Target, a PsbP C-terminal domain-containing protein from Colwelliaceae: MKKLSPLLLILSFYLQAAETNTHKFFDETLLIKLSTELNAMSSTTLEKRYGNQKTPPSYGFDNKNQTVSFTFTQYPTPANKQSMNKIHKYISNMLRKSSEGANWKKDKVYTRLDTKIAVYEYETQGIGKYQYNLTYALPVNGKLTFISFITTDKKYKKKWLNLARESLDSLQLKKT

Starting design, a 70-residue minibinder: SEKEEIRALEAQLEELLRTTPKSQRDIRTFAEALLEVIRASDLDNANDRELVFFMSDLFAQRVKKDIASQ

Folding the sequences together gives this model.
């Protein structure tokens, strides 16, 4: 009788405990793994939350308690590596003016995925109004694209932020 | 044309700054930031026009949020 090695049993367990699903967005150019604790927002939820925006998110994901959101928005605004520094500066100026008193963690442009990614990370404090924002802005198919993570769950912030960072670290851009 | 739309927006922002009390600092500051983008733009360049439209949308979202949070 053959028995599996302990290592093979351990590897089988890890494979069975898969915690993410891969999603493809914007003509399958943007690939990202999202936690299975996040589910696609219904069209009713998207309309309720974002229906008043001029350019609403094309895709949105939330948790059961609706204290976490991951949204994916593509604007008609042209963007490429060369324009991202200017775009970052204008957006940063606007965001800082509208978020007075926020605790800023990141406000920088990074080179990654053969492009430039503007990263905005800040936390607003207050009883009953807590919010943590982590946003990537980058060119996808020559257009300005936002990936925004928001949580209001101060108690489990560290968990949700870890999941968000793992998802953003999984980001890939496929050439078509 | 998009260039004429942006010139109209520029005039509206200038009028807003003329008529809005200095005590409404948030609205004035957003208007000044958007004017800065317009005035630095080459409005004959399509990419610059699209950036102006994007920043205008951000301005409108921030003004709407400020009004709603009174």
């Amino acid at each position: 009788m053959k028995k599996l090695s302990p290592l093979l049993l351990i590897l089988s367990f890890y494979l069975q405990a898969a915690e993410t699903n891969t999603h493809k967005f914007f003509d399958e150019t943007l690939l990202i793994k999202l936690s299975t604790e996040l589910n696609a927002m219904s069209s009713t939820t998207l309309e309720k939350r974002y229906g008043n925006q001029k350019t609403p998110p094309s895709y949105g994901f939330d948790n059961k308690n609706q204290t976490v959101s991951f949204t994916f928005t593509q604007y008609p605004t042209p963007a490429n590596k060369q324009s991202m520094n200017k775009i970052h500066k204008y957006i940063s100026n606007m965001l800082r003016k509208s978020s007075e008193g926020a605790n800023w963690k990141k406000d920088k442009v990074y080179t990654r995925l053969d492009t430039k990614i503007a990263v905005y990370e800040y936390e607003t404090q207050g009883i009953g109004k807590y919010q943590y924002n982590l946003t990537y802005a980058l060119p996808v198919n020559g257009k300005l694209t936002f990936i925004s993570f928001i949580t209001t769950d101060k108690k489990y912030k560290k968990k949700w932020l870890n999941l968000a960072r793992e998802s953003l670290d999984s980001l890939q851009l496929k050439k078509t | 044309s998009e260039k004429e739309e942006i010139r109209a927006l520029e005039a509206q922002l200038e009028e807003l700054l003329r008529t809005t009390p200095k005590s409404q600092r948030d609205i004035r500051t957003f208007a000044e930031a958007l004017l800065e983008v317009i005035r630095a733009s080459d409005l004959d360049n399509a990419n610059d026009r699209e950036l102006v439209f994007f920043m205008s949308d951000l301005f409108a979202q921030r003004v709407k949020k400020d009004i709603a949070s009174q």

All structures and binding outcomes described here were predicted by a model, and none was measured.

The predicted binding outlook for N47M was likely neutral. The substitution replaced a polar amide in the binder's third helix with a flexible hydrophobic side chain. Neither the starting design nor the mutant could be placed reliably on the target, so there were no contacts to compare. The starting design remained the reference, the best design so far, on which each new mutant was built and against which it was judged.

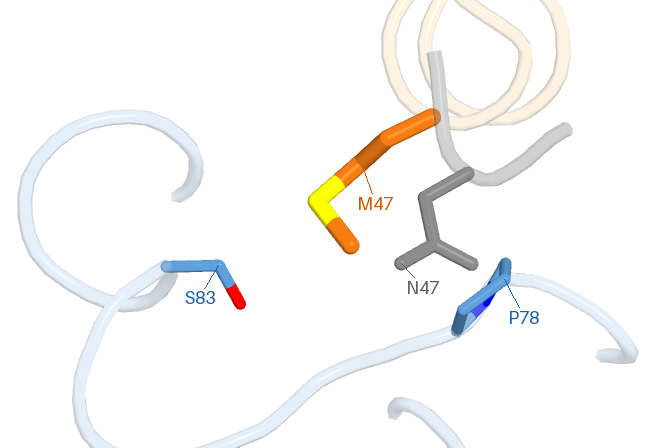
Binder substitution N47M with target P78 and S83, showing the old side chain in gray, the new one in orange and the target's residues in blue. Throughout, dashed lines are the polar contacts of just the one model drawn; the discussion ignores those that don't recur across predictions.

The mutant D26K+D57E was classified by the model as affinity-enhancing. The binder now took up a well-defined position. In its third helix, E57 lay against target K54, T55 and Y75 and formed hydrogen bonds with T55, including to its backbone. Glutamate is one methylene longer than aspartate, which may have brought the carboxylate within reach of this loop. In the binder's second helix, K26 only grazed target E100, although reversing the charge may have relieved repulsion there. Neither substitution could be credited alone, and both passed into the new reference.

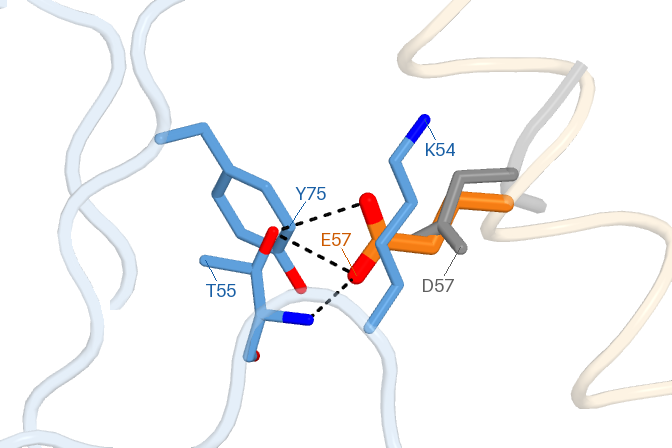
Binder substitution D57E with target K54, T55 and Y75.

Summed up in a word, the predicted effect of R62Q was neutral. Arginine at this third-helix position had rested against target S98 and hydrogen-bonded to it. Glutamine did both and also touched target M94. A serine can pair with an amide as well as with a guanidinium group, so the positive charge appeared dispensable. The reference kept R62.

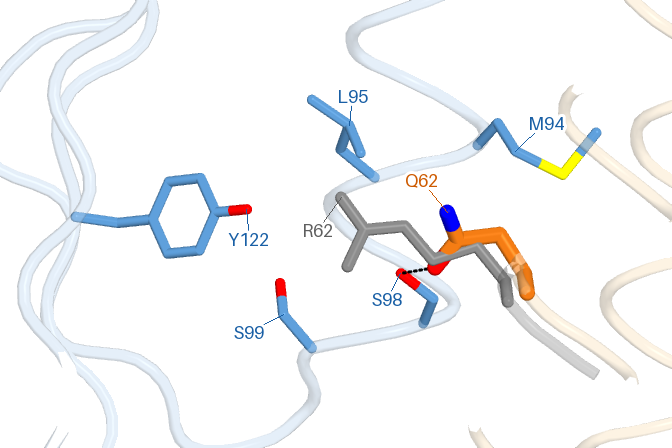
Binder substitution R62Q with target M94, L95, S98, S99 and Y122.

Modelling T29G suggested far better binding to the target. Threonine in the binder's second helix had pressed against target K97, whereas glycine scarcely reached it. Less contact was therefore preferred, even though glycine usually destabilizes a helix. One plausible reading was that threonine, which branches at its β carbon, close to the backbone, had hindered the approach of the binder helix to the target helix. The mutant became the reference.

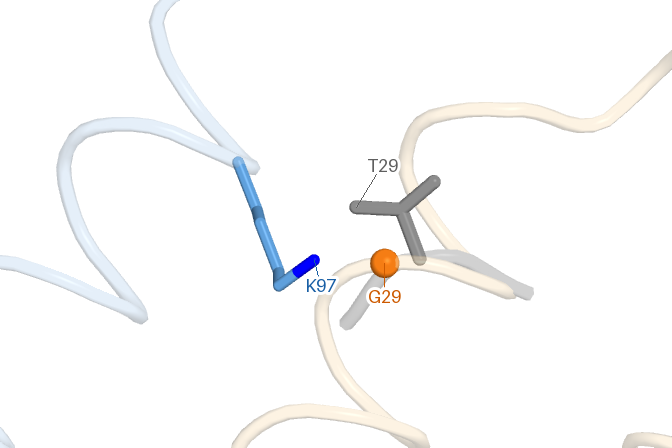
Binder substitution T29G with target K97.

Next to the reference, the E57W+K64Q mutant was predicted to bind the target far worse. Tryptophan at binder position 57 still lay against target K54 and Y75, but the hydrogen bonds to target T55 disappeared, and an indole cannot stand in for a carboxylate as an acceptor. Farther along the third helix, position 64 brushed target N52 as either lysine or glutamine. The contacts pointed to position 57 as the likelier cause, though the substitutions were not tested separately. Neither was kept.

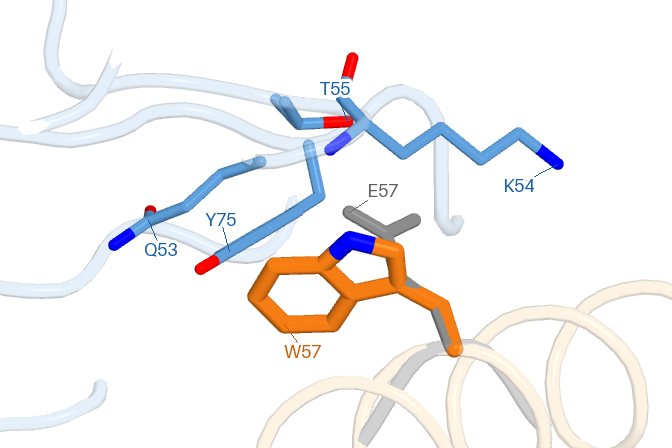
Binder substitution E57W with target Q53, K54, T55 and Y75.

According to the model, M55W probably impaired recognition of the target severely. Methionine in the binder's third helix had nestled against Y90, I91 and M94, a hydrophobic patch on a target helix. With tryptophan there, the binder no longer had a dependable placement. The rigid double ring may have been too bulky for a space that suited a slender chain. The reference retained M55.

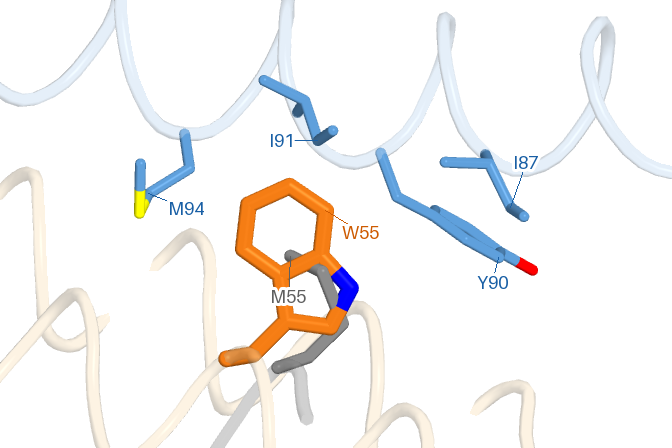
Binder substitution M55W with target I87, Y90, I91 and M94.

For R25K, the computed binding outlook was likely neutral. Arginine in the binder's second helix had made only glancing contact with target E100, and lysine made no persistent contact with the target. The exchange preserved the positive charge and gave up little, which was consistent with the outcome. The reference was unchanged.

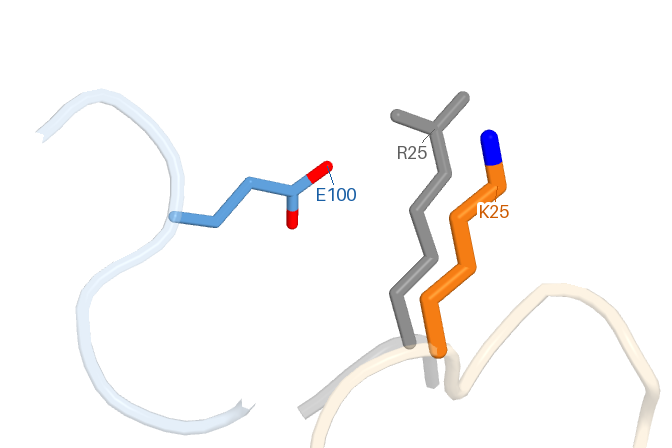
Binder substitution R25K with target E100.

The mutant M55L was classified as affinity-reducing in the prediction. Leucine held on to target Y90 and M94 but lost target I91, as did binder L58, one helical turn away. A new contact between binder F30 and target M94 evidently did not compensate. Leucine resembles methionine in volume and hydrophobicity but is shorter and branched, so reach and shape seemed to matter at this patch. The substitution was discarded.

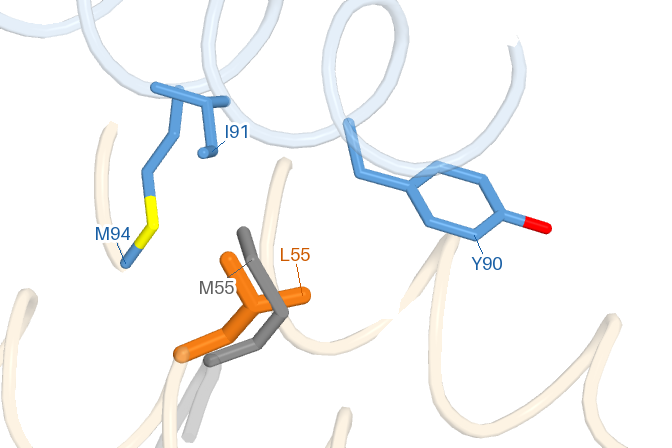
Binder substitution M55L with target Y90, I91 and M94.

In a word, the forecast for G29I was worse, and by a wide margin. Isoleucine restored the close contact with target K97 that threonine had made and glycine had largely avoided. Both isoleucine and threonine are β-branched, but only threonine is polar, so their shared disadvantage suggested a problem of shape near the backbone. Glycine stayed in the reference.

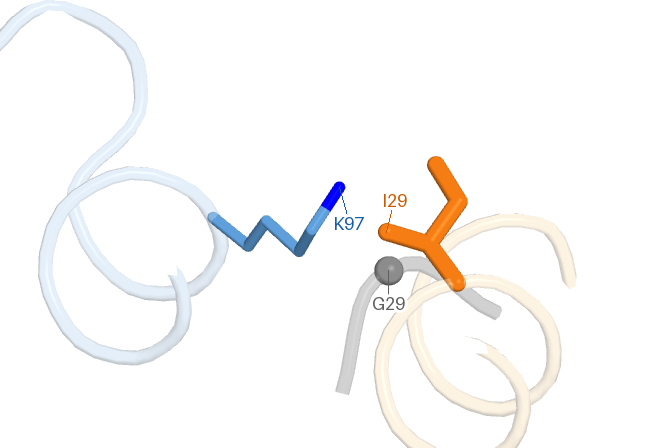
Binder substitution G29I with target K97.

The calculation for M55V suggested far poorer binding to the target. Valine only skimmed target Y90 and M94 and did not reach I91. Its neighbours also suffered: binder L58 lost target I91, and binder F59 lost target M94. Contacts gained by binder F30 with target M94 and by binder E57 with target T55 did not offset this. The decline from methionine through leucine to valine followed the shortening of the side chain, as though each spanned less of the gap. The mutant was set aside.

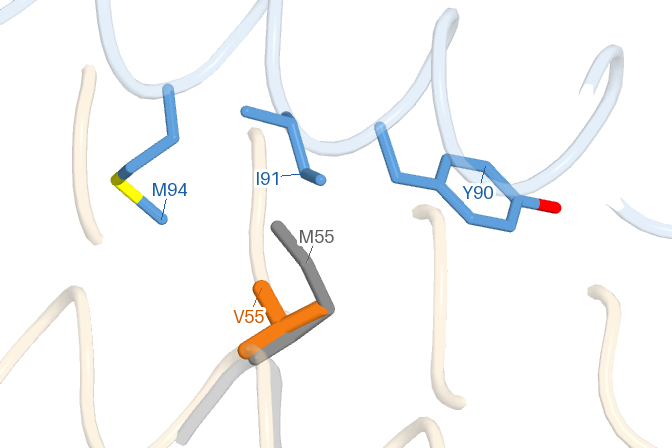
Binder substitution M55V with target Y90, I91 and M94.

Compared with the reference, the E50A mutant was expected to bind the target far better. Both glutamate and alanine, early in the binder's third helix, lay against P78 in a target loop, so the contacts did not explain the gain. Possibly alanine avoided the cost of stripping water from a carboxylate beside a nonpolar proline ring, and it may also have steadied the helix. E50A was carried into the reference.

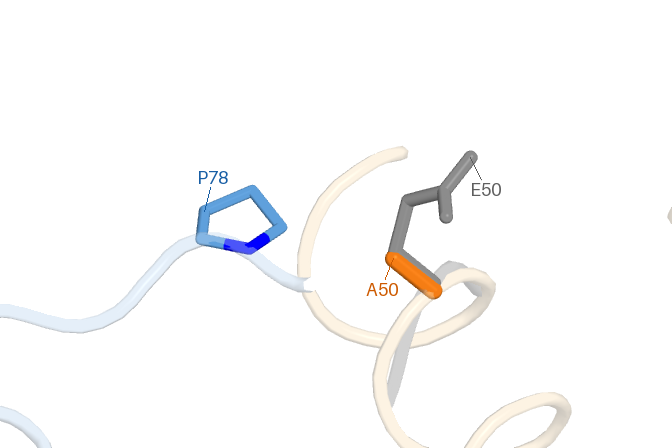
Binder substitution E50A with target P78.

By the model's account, M55E+K65L probably did great harm to recognition of the target. Glutamate at binder position 55 met target Y90 and M94 but lost I91, while binder F30 again picked up target M94. A charge held against this hydrophobic patch would presumably be costly. Near the end of the third helix, K65 had lightly touched target Q131, and leucine found no lasting partner. The earlier single mutants made position 55 the stronger suspect, without excluding a contribution from K65L. Both were dropped.

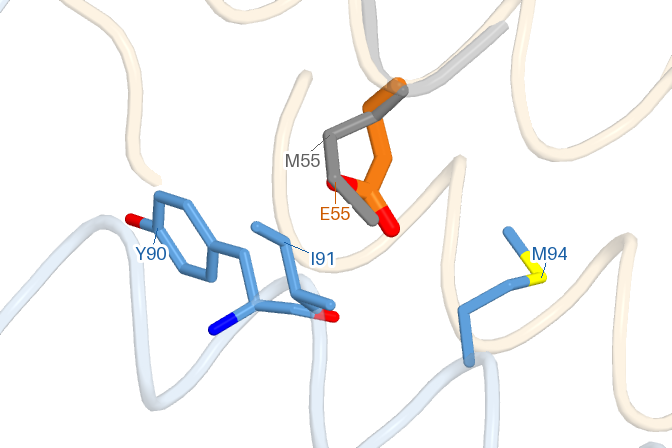
Binder substitution M55E with target Y90, I91 and M94.

The predicted binding outlook for A33Q+N47I was strongly negative. In the binder's second helix, A33 had sat against target M94; glutamine spread across target N93, M94 and K97 and hydrogen-bonded to the backbone of N93. Binder N47 had rested on target P78, whereas isoleucine only brushed P78, N80 and S83. Elsewhere, binder L51 gained target K86 and binder R62 gained target M94, but binder E36 lost its hydrogen bond to target N93 and binder F59 lost target M94. The larger glutamine may have made its contacts at its neighbours' expense, although the looser fit at position 47 could also have been responsible. The reference kept A33 and N47.

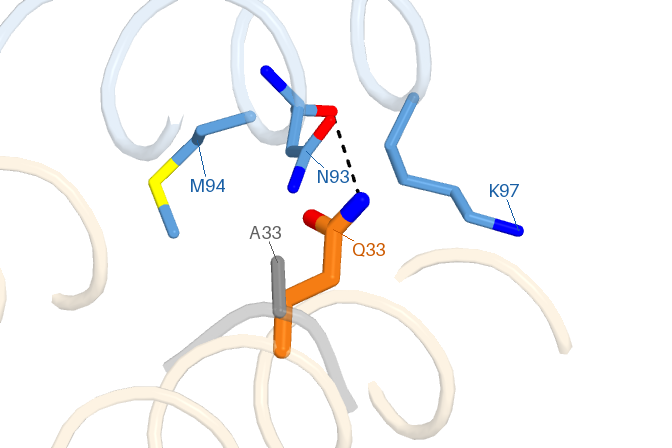
Binder substitution A33Q with target N93, M94 and K97.

The mutant F30A received a computed classification of affinity-enhancing. The phenyl ring in the binder's second helix had leaned on target K97 and S98, whereas alanine made only light contact with these and with target M94. Along the same helix, binder K26 settled against target E100, binder A33 reached target N93, and binder E36 formed a salt bridge with target K97. Removing the ring apparently let this helix seat better, outweighing the loss of the hydrogen bond between binder E57 and the backbone of target T55. This mutant became the reference.

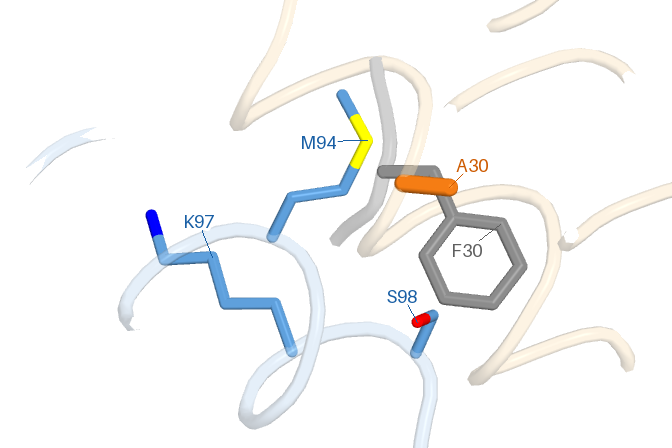
Binder substitution F30A with target M94, K97 and S98.

The model's verdict on Q61R, in a word, was neutral. Glutamine in the binder's third helix had hydrogen-bonded to target Y75. Arginine preserved that interaction and added packing and hydrogen bonding with target Q53, while binder E57 drew against target T55 and regained the bond to its backbone. New polar contacts often merely replace bonds to water, which may be why they brought no clear benefit. The reference kept Q61.

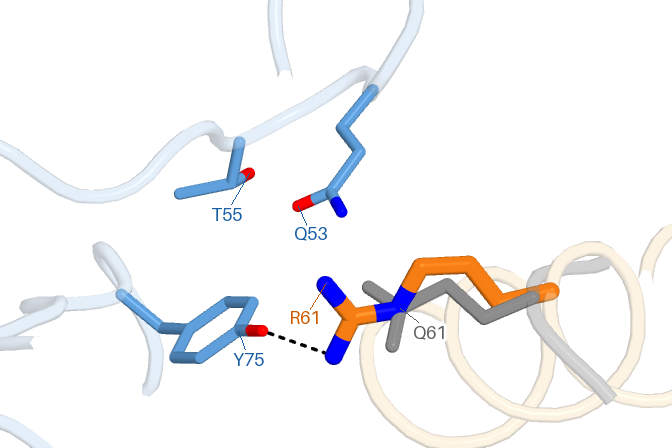
Binder substitution Q61R with target Q53, T55 and Y75.

Modelling G29W suggested poorer binding to the target. Tryptophan lay across target K97 and E100, where glycine had only grazed K97. Binder E57 recovered its bond to the backbone of target T55, but binder R62 lost contact with target M94. Once again a side chain at position 29 added contact and fared worse than glycine. The penalty was smaller than for isoleucine, albeit against a different reference, hinting that bulk near the backbone mattered more than total size. The substitution was not retained.

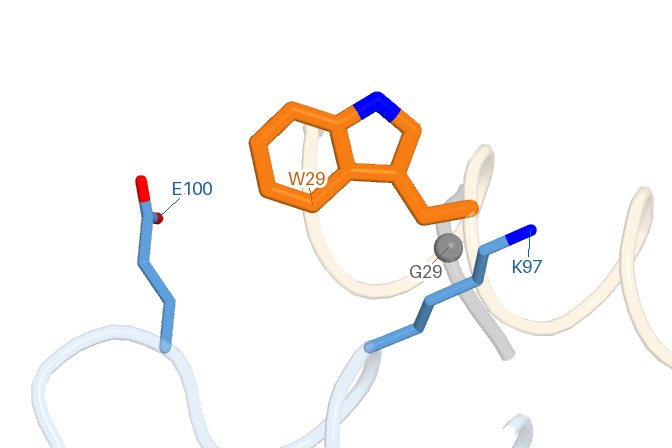
Binder substitution G29W with target K97 and E100.

The best design overall carried D26K+T29G+F30A+E50A+D57E. It had a confidently modelled interface and was predicted to bind far better than the starting design.

Final sequence: SEKEEIRALEAQLEELLRTTPKSQRKIRGAAEALLEVIRASDLDNANDRALVFFMSELFAQRVKKDIASQ

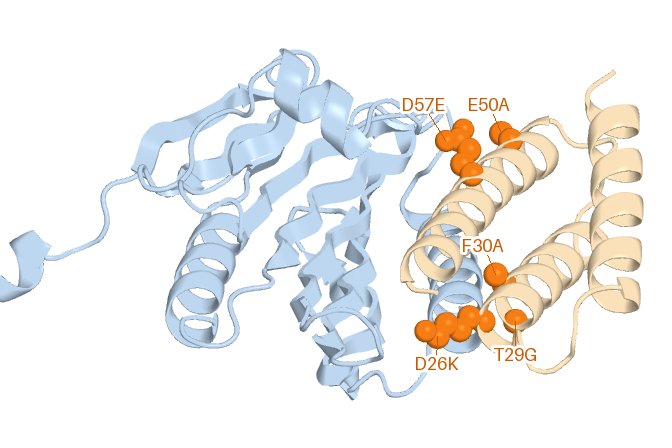
The whole final complex, with the target in pale blue, the binder in pale orange and the side chains that differ from the start as orange spheres.

Taken together, the predictions favored a binder whose third helix presented a hydrophobic face to the target. Binder L51, M55, L58 and F59 together covered target I87, Y90, I91 and M94, and binder F54 reached target Y75, T77, I91, L144 and F146. Of these binder positions only 55 was varied, and it preferred the long, unbranched methionine, the only residue tried there that was seen to reach target I91.

Polar contacts bordered this face. Glutamate at binder position 57, hydrogen-bonded to target T55, appeared preferable to aspartate or tryptophan, although it was only varied in double mutants, as was position 26, where lysine was retained. Binder positions 61 and 62 accepted either glutamine or arginine as partners for target Y75 and S98. In the final model, binder R25, E36 and D48 formed salt bridges with target E100, K97 and K86, respectively, though none was shown to be essential.

Elsewhere the predictions favored small side chains: glycine at binder position 29 and alanine at 30, facing the target helix around K97, alanine at 50 against target P78, and possibly alanine at 33 against target M94. They argued against bulk at positions 29 and 30, especially β-branching at 29, against glutamate at 50, and against a shorter, much bulkier or probably also a charged residue at 55.